# Tuning an antibody Fv against tubulin-specific chaperone A

Target, tubulin-specific chaperone A from Mesangiospermae (possibly a single domain): MATLRSLKIKTSTCKRIVKELHSYEKEVEREAAKTADMKDKGADPYDLKQQENVLAESRMMIPDCRKRLEAALEDLKGILAELLEESDEKEGPEIDEARNTIAEVEQVFETTQA

Starting Fv: VH: QVQLVQSGAEVKKPGASVKVSCKVSGYDDIGYNMHWVRQAPGKGLEWMGGFIAGIGKTIYAQKFQGRVTMTEDTSTDTAYMELSSLRSEDTAVYYCATSKPPRSWFSGLSPWGQGTLVTVSS VL: QSVVTQPPSVSAAPGQKVTISCSGSSSSISAPLASWYQQLPGTAPKLLIYDANKRPSGIPDRFSGSKSGTSATLGITGLQTGDEADYYCGTYDFPNKVWVFGGGTKLTVL

Here is the predicted structure of the unmutated complex.
């Protein structure tokens, strides 16, 4: 049976993963800029290789984090739908926050889809 | 100010398992990377594995693959390392150490827990 | 089989300078990502240097780091008797996707 407590937990999980995804995206931007600058300045080949390794690993974090976010979103949607169907509770701060969070996560996926 | 507090010393027999806990306090709203490092008496530091925040991926050093499990309970901010099929060579101080994501997985480990002595003897 | 090599011991008088090297193959050490740890007797390691040359807040500037080629170096100036400790370098081995520590260096302040 879905509960408001479970809904709040799933909502918080999505919000945390969104923040982590944005943090990885910012890291990739910084590391890509650093790599480009090193190339422009003719950095030592060994140093450049290590920086390219960092960038490659940082880039791999994004699809893994997005996959985790997708799973968390589906879980949140499922528990919200169950709660609304099985309960008299149709409104409230936990439900409002869950709806807002779903919209935020869906926006994240819409802006990054090709 | 992130702090790591580990569970107390343990004495185990060969073939047993041990589960060491590491409670994180002072946590901010971005997750943490957690590493486990051990040190046998009079020896150096040995990385055992860790997990990467955000993606929930666990990576184990090859030497421990199949014997170690690293988990966390986010409701209590506690990480766990369980090492099975203990041998006398597993006698060591076991440390948890963290770094804040994202880039810090590669950069350095800070802070460290106080260490947990695990003694394996018959 | 990643091997990261440090001298087993170094020594100098109070007020002097020492350096501690950290070296390995180019595939097993990432010198630009080298980190350095101080371990006082009976205590957990403490991060002194990360990313080859950066100091965390609270670490005095007499601790410094540098790199050359595939090697990293910790420098300690103005040696104090309280600096007597074991020092470890750590790095990431990208091919094997593991952290690796050097064998440690015992610093004696005479």
């Amino acid at each position: 049976m879905a509960t408001l407590r479970s809904l709040k937990i799933k909502t918080s999980t999505c919000k945390r993963i969104v923040k982590e995804l944005h943090s990885y995206e910012k890291e990739v931007e910084r590391e890509a800029a650093k790599t480009a600058d090193m190339k422009d300045k003719g950095a030592d080949p060994y140093d450049l290789k290590q920086q390219e390794n960092v960038l490659a690993e940082s880039r791999m974090m994004i699809p893994d984090c997005r996959k985790r976010l997708e799973a968390a979103l589906e879980d949140l949607k499922g528990i919200l739908a169950e709660l609304l169907e099985e309960s008299d509770e149709k409104e409230g701060p936990e439900i409002d926050e869950a709806r807002n969070t779903i919209a935020e996560v869906e926006q994240v996926f819409e802006t990054t889809q090709a | 100010q992130v702090q790591l507090v580990q569970s107390g010393a343990e004495v185990k027999k060969p073939g047993a398992s041990v589960k060491v806990s590491c409670k994180v306090s002072g946590y901010d709203d971005i997750g943490y990377n957690m590493h486990w490092v051990r040190q046998a008496p009079g020896k150096g530091l040995e990385w055992m594995g860790g997990f990467i925040a955000g993606i929930g991926k666990t990576i184990y050093a090859q030497k421990f693959q199949g014997r170690v499990t690293m988990t966390e309970d986010t409701s209590t901010d506690t990480a766990y390392m369980e090492l099975s099929s203990l041998r006398s060579e597993d006698t060591a101080v076991y440390y948890c150490a963290t770094s804040k994501p994202p880039r810090s997985w590669f950069s350095g480990l800070s802070p460290w827990g106080q260490g947990t002595l695990v003694t394996v003897s018959s | 089989q990643s091997v990261v090599t440090q001298p087993p011991s170094v020594s100098a008088a109070p007020g002097q300078k020492v350096t501690i090297s950290c070296s390995g193959s180019s595939s097993s050490i990432s010198a630009p990502l080298a980190s350095w740890y101080q371990q006082l007797p009976g205590t957990a390691p403490k991060l002194l240097i990360y990313d080859a040359n950066k100091r965390p807040s609270g670490i005095p500037d007499r601790f410094s780091g540098s790199k050359s080629g595939t090697s990293a170096t910790l420098g300690i100036t103005g040696l104090q008797t309280g600096d007597e400790a074991d020092y470890y370098c750590g790095t990431y081995d990208f091919p094997n996707k593991v952290w690796v520590f050097g064998g440690g260096t015992k610093l004696t302040v005479l």

The site lay on the target's helices, where Y24, Y46, V54 and M61 offered nonpolar surface among charged residues such as K19, E20, D47, E57, D64 and R68. All structures and binding effects here were model predictions, and experiments might disagree.

Numbering is sequential along each chain. Binder residues carry VH or VL, and unprefixed residues are the target's. Each round mutated the parent, the best design up to that point.

## Round 1

Introducing VH I55P + VL S30T + VL P32Y was predicted to raise binding. In CDR-H2, VH P55 kept the isoleucine's contacts with M61, D64 and C65 and added Y24, while VH K57 gained a salt bridge to D64. In CDR-L1, VL T30 rested against Q50 without the serine's hydrogen bond.

VL P32 had touched D47 and Q50, but the larger tyrosine also reached M38 and hydrogen-bonded to K34 and Q51. A ring with a polar tip plausibly suited this mixed surface, although no mutation was isolated. The variant became the parent.

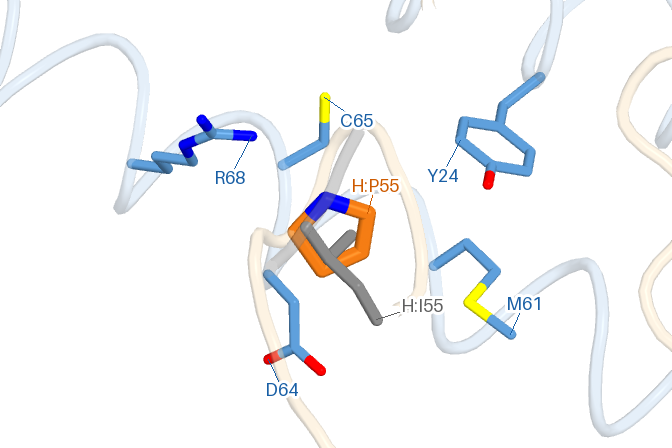
VH I55P beside Y24, M61, D64, C65 and R68, with the old side chain gray, the new one orange and target residues blue. In every panel, a dashed line is a polar contact in that particular model; only those that persist from model to model count as bonds in the text.

## Round 2

With VH A53L + VL Y32E + VL L33F, predicted binding weakened sharply. The variant could not be placed reliably, so any explanation rested on the parent. Glutamate at VL 32 would have faced acidic D47, and bulkier side chains might have crowded VH 53 near Y24 and VL 33 near V54.

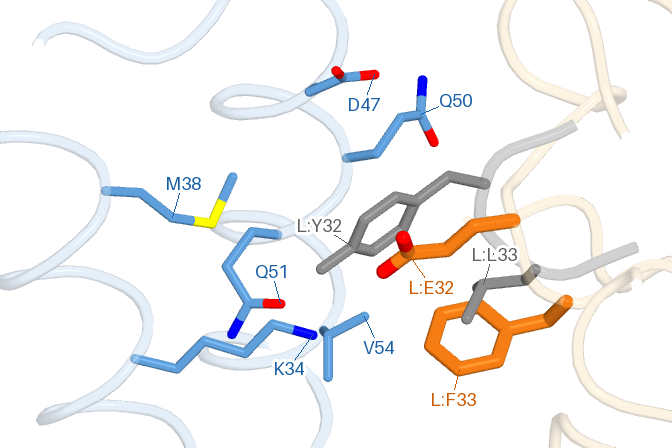
VL Y32E + VL L33F with K34, M38, D47, Q50, Q51 and V54.

## Round 3

In silico, the VH N33E + VH G54S + VH G56A variant's affinity declined steeply relative to the parent. VH G54 had made backbone hydrogen bonds to E20 and R68, whereas serine only lay against M61. VH I52 and VH P55 both lost M61, and VH E33 made no lasting contact. Glycine permits backbone angles that other residues resist, so replacing both glycines may have distorted CDR-H2.

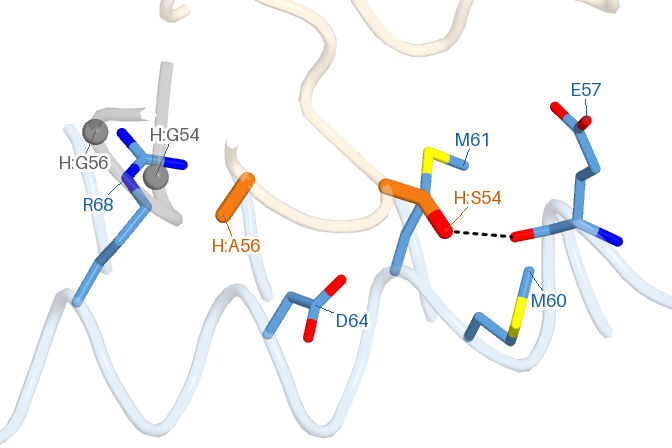
VH G54S + VH G56A near M61, D64 and R68, with the old binder laid onto the new pose.

## Round 4

The predicted affinity of the VH F106Y + VL Y32R + VL F94W variant came out far behind the parent's. VL R32 formed a salt bridge with D47 but surrendered K34, M38 and Q51, apparently a poor exchange. In CDR-H3, VH Y106 left E57 to hydrogen-bond with E27. In CDR-L3, VL W94 retained the phenylalanine's partners, N53, V54 and E57.

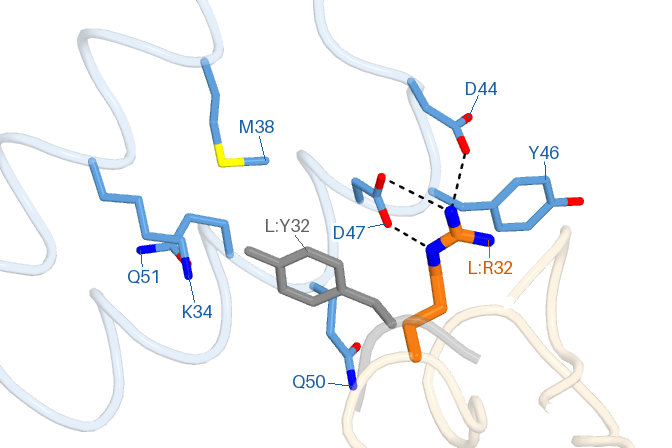
VL Y32R with K34, M38, D47, Q50 and Q51.

## Round 5

VH D29A + VH I52K + VL Y32F likely made the Fv a much looser binder. VH A29 lost the salt bridge to K19, and VH K52 traded nonpolar contact with M61 for a salt bridge to E57. Lacking a hydroxyl, VL F32 could not hydrogen-bond to K34 or Q51. The Fv shifted, and new salt bridges from VL D51 to R30 and K34 apparently failed to compensate.

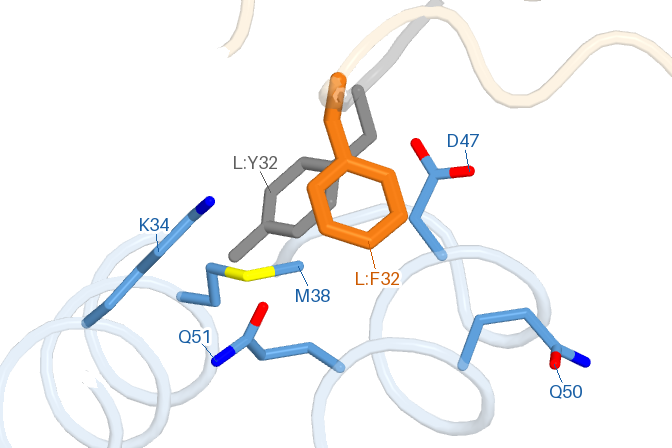
VL Y32F near K34, D47, Q50 and Q51, with the old binder laid onto the new pose.

## Round 6

Introducing VH R103Y + VL S27G + VL F94Y was predicted to lower binding greatly. VH Y103 lost the arginine's contact with S23, and VL G27 lost a backbone hydrogen bond to Y46. VL Y94 kept N53 and E57 but left V54, its nonpolar partner. These scattered losses may have added up.

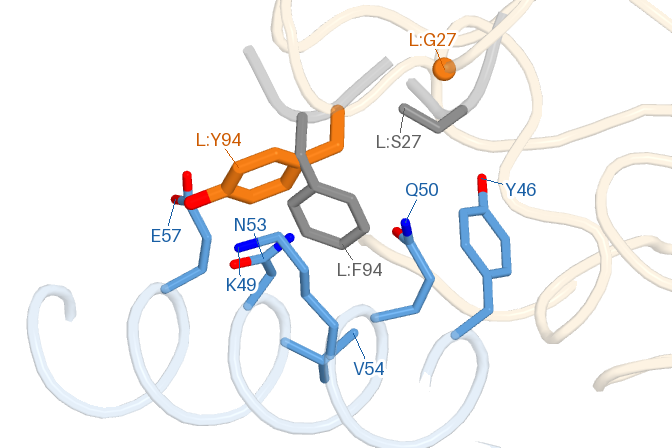
VL F94Y + VL S27G with Y46, N53, V54 and E57.

## Round 7

With VH G31N + VH P55H + VL F94K, modelled binding weakened severely, and no dependable pose emerged. In the parent, VH G31 had only grazed R16 and E20, but VH P55 and VL F94 had covered the surfaces around M61 and V54. Polar replacements might have disrupted both patches.

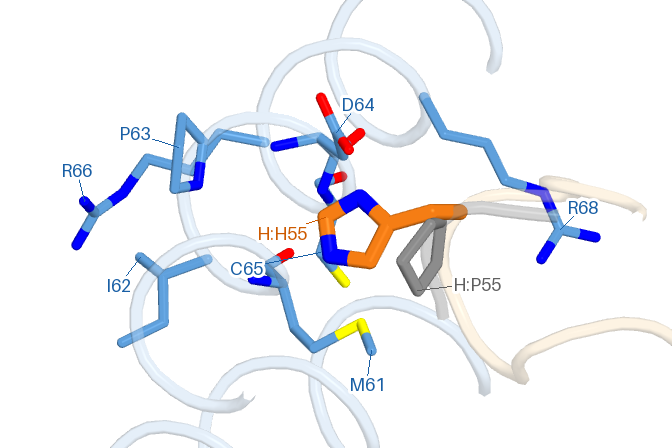
VH P55H near M61, D64 and C65, with the variant laid onto the earlier design's pose.

## Round 8

In silico, the VH F51S + VH P55A + VH F106P variant's affinity fell far below the parent's. Every side chain shrank. VH S51 lost a marginal contact with R68, VH A55 gave up Y24, M61, D64 and C65, and VH P106 left E57. Less buried surface was the likely cost.

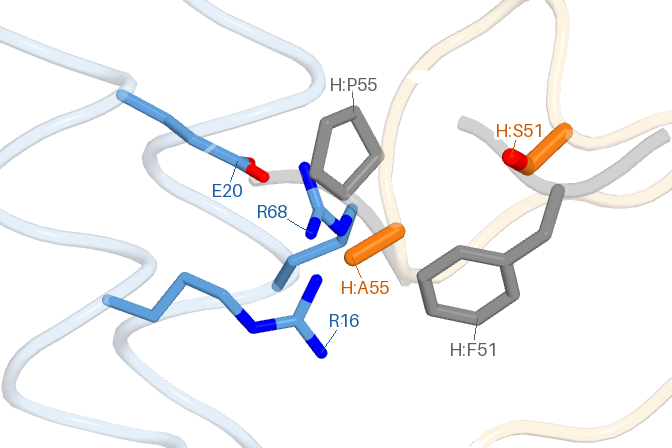
VH P55A + VH F51S with R16, E20 and R68, the old binder laid onto the new pose.

## Round 9

The predicted affinity of the VH I30L + VH P55R + VL Y32M variant came out behind the parent's. VH 30 remained peripheral. VH R55 kept M61 and formed a salt bridge with D64, but lost Y24 and C65. VL M32 still met D47, Q50 and Q51, without the tyrosine's hydrogen bonds. Partial preservation of both patches may explain why the drop was milder than the preceding ones.

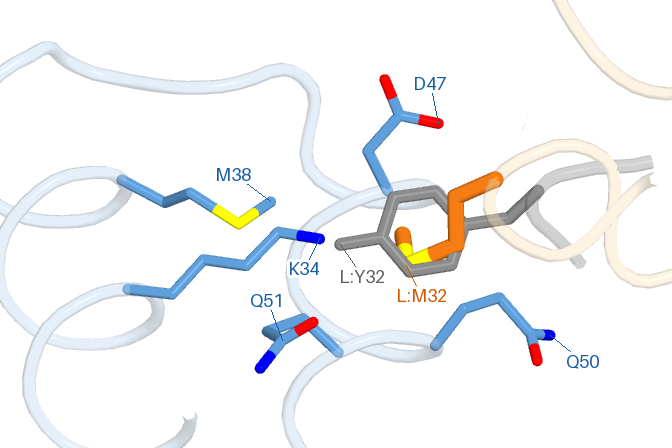
VL Y32M with K34, M38, D47, Q50 and Q51.

## Round 10

VH I30R + VH P101G + VH G108Q likely made the Fv a tighter binder. In CDR-H1, the isoleucine had skimmed K19, E20 and S23, whereas arginine lay against R16 despite their like charges. Neither CDR-H3 position held the target before or after, so direct contacts explained little.

The benefit may have been indirect: VH F106 reached M61, and the backbones of VH A53 and VH G54 bonded to R68 and Y24, respectively. VH P55 lost D64 and VL Y32 lost its bond to K34. This variant became the parent.

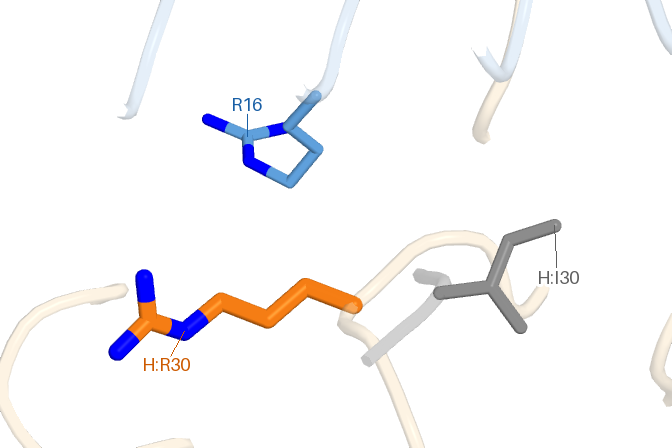
VH I30R beside R16, with the old binder laid onto the new pose.

## Round 11

Introducing VH D29I + VH F106Y + VL F94Y was predicted to lower binding substantially. Both tyrosines kept the phenylalanines' partners, and VH Y106 added V54. However, VH I29 could not pair with K19, and VH I52 lost M61. These losses offered the clearest explanation, though burying new hydroxyls might also have been costly.

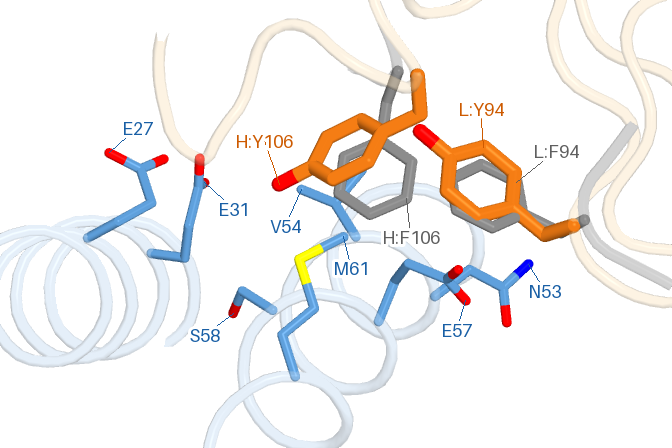
VH F106Y + VL F94Y with N53, V54, E57 and M61.

## Round 12

With VH G101P + VL T30S + VL A31P, predicted binding weakened markedly. Yet the restored VH P101 met Y24, VL S30 recovered its hydrogen bond to Q50, and VL P31 pressed closer to Y46 than alanine had. Elsewhere, VH R30 left R16 and VH F106 left M61. This mixed picture did not clearly account for so large a fall.

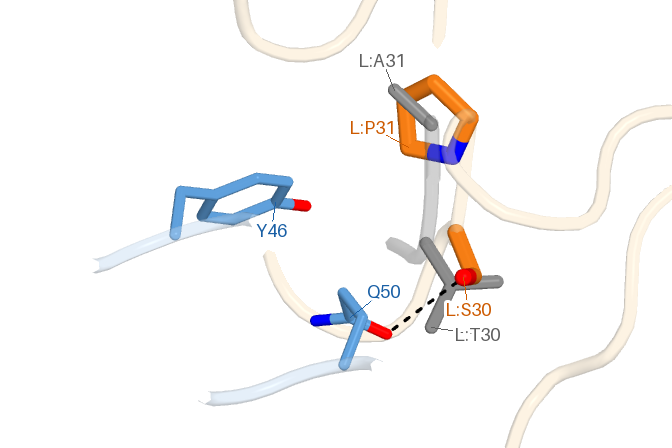
VL T30S + VL A31P with Y46 and Q50.

## Round 13

In silico, the VH G56A + VL K54R + VL F94N variant's affinity dropped far below the parent's. VH A56 lost a faint contact with R68, and VL R54, in CDR-L2, no longer approached like-charged K34. The small, polar VL N94 kept only N53, releasing V54 and E57. Losing that ring may have contributed to a shift in pose that broke the salt bridges to K19 and D64.

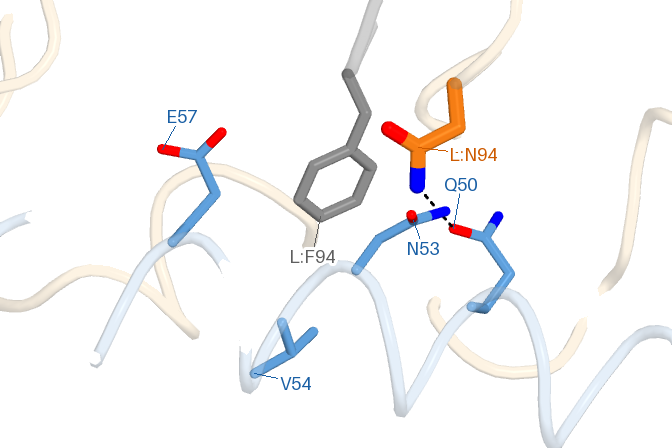
VL F94N with Q50, N53, V54 and E57.

## Round 14

The predicted affinity of the VH I52W + VH G54D + VL F94S variant came out far behind, and its placement was uncertain. Judging from the parent, tryptophan might have crowded M61, aspartate would have put negative charge near E20, and serine would have uncovered V54.

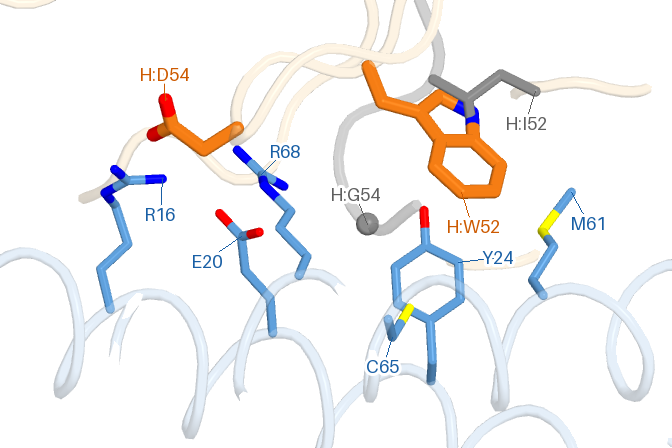
VH G54D + VH I52W near E20, Y24, M61 and R68, with the variant laid onto the earlier design's pose.

## Round 15

VH D29N + VH P102R + VH R103K likely made the Fv a far looser binder. VH R102 extended the proline's contacts with Y24 and E27, reaching S58 and M61 and forming a salt bridge with E27. However, neutral VH N29 lost K19, and VH K103 lost the salt bridge to E31 while remaining near positive K34. Those losses, with VH F106 leaving M61, probably outweighed the gains.

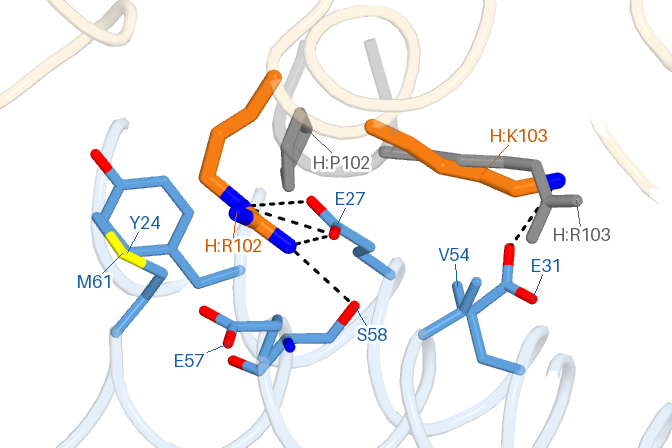
VH P102R + VH R103K with Y24, E27, E31, S58 and M61.

## Round 16

Introducing VH N33E + VH P55I + VL T30I was predicted to lower binding sharply. VH E33 lost the asparagine's light touch on Y24, VH I55 left Y24 and M61 and merely brushed M60, and VL I30 left Q50. The pose shifted and CDR-H2 lost backbone bonds to Y24 and R68. Isoleucine had contacted M61 in the starting Fv, so its companion mutations may have shared responsibility.

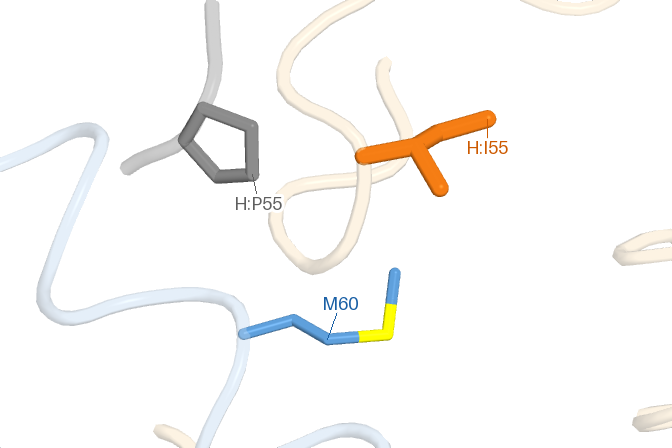
VH P55I near M60, with the old binder laid onto the new pose.

## Round 17

With VH A53S + VH P102L + VH S107T, predicted binding improved. VH S53 kept the backbone bond to R68 and added a hydrogen bond to E20, as befits a small hydroxyl side chain. VH L102 kept Y24 and E27 and extended to S58 and M61. It also made a backbone bond to E27, plausibly because leucine has the amide hydrogen that proline lacks. VH 107 stayed clear of the target.

VL I29 lost its backbone bond to Y46, but the gains apparently prevailed, and all three mutations were kept.

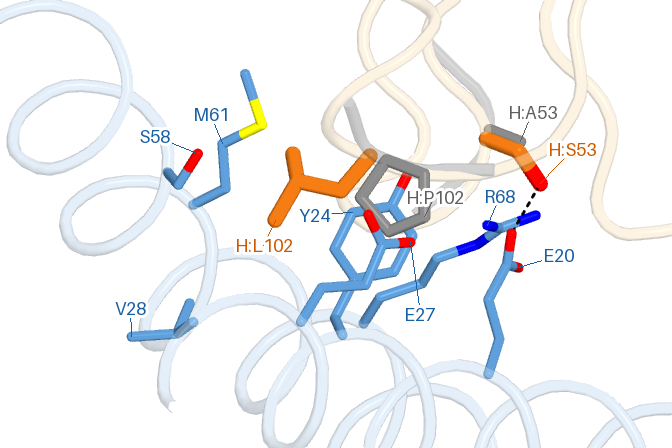
VH P102L + VH A53S with E20, Y24, E27, S58, M61 and R68.

## The resulting Fv

The best design combined the mutations of rounds 1, 10 and 17. Its interface was confidently modelled, and its predicted binding far exceeded that of the starting Fv.

Final sequence: VH: QVQLVQSGAEVKKPGASVKVSCKVSGYDDRGYNMHWVRQAPGKGLEWMGGFISGPGKTIYAQKFQGRVTMTEDTSTDTAYMELSSLRSEDTAVYYCATSKGLRSWFTQLSPWGQGTLVTVSS VL: QSVVTQPPSVSAAPGQKVTISCSGSSSSITAYLASWYQQLPGTAPKLLIYDANKRPSGIPDRFSGSKSGTSATLGITGLQTGDEADYYCGTYDFPNKVWVFGGGTKLTVL

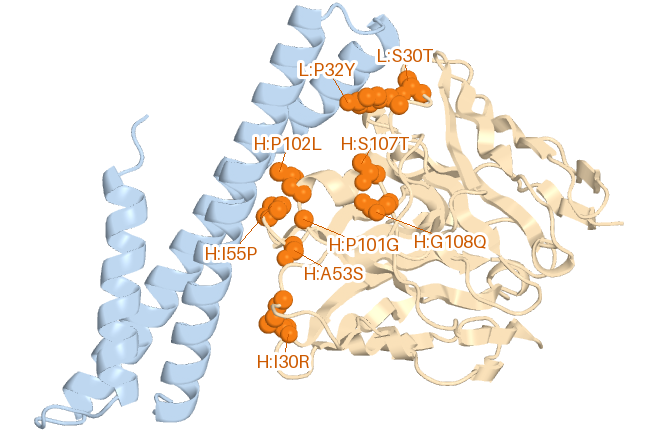
The final complex, with the target pale blue, the binder pale orange and side chains differing from the start as orange spheres.

## What the target wanted

Because mutations came in groups, single-position preferences remained inferences. The predictions favored nonpolar cover around Y24 and M61, supplied by VH I52, VH P55, VH L102 and VH F106. Beside these, they favored small residues, VH S53 and VH G54, bonding to E20 and R68.

On the light chain, they favored tyrosine at VL 32, spanning M38, D47, Q50 and Q51, and phenylalanine at VL 94, covering N53, V54 and E57. Complementary charges completed the interface: VH D29 with K19, VH K57 with D64, VH R103 with E31, VL K67 with D47 and VL K97 with E57.

The predictions disfavored variants that removed the charge at VH 29, replaced the glycines at VH 54 or VH 56, put glutamate at VH 33, or exchanged VL Y32, VL F94 or VH F106, even for similar rings. Trading broad packing for a new salt bridge repeatedly accompanied weaker predicted binding.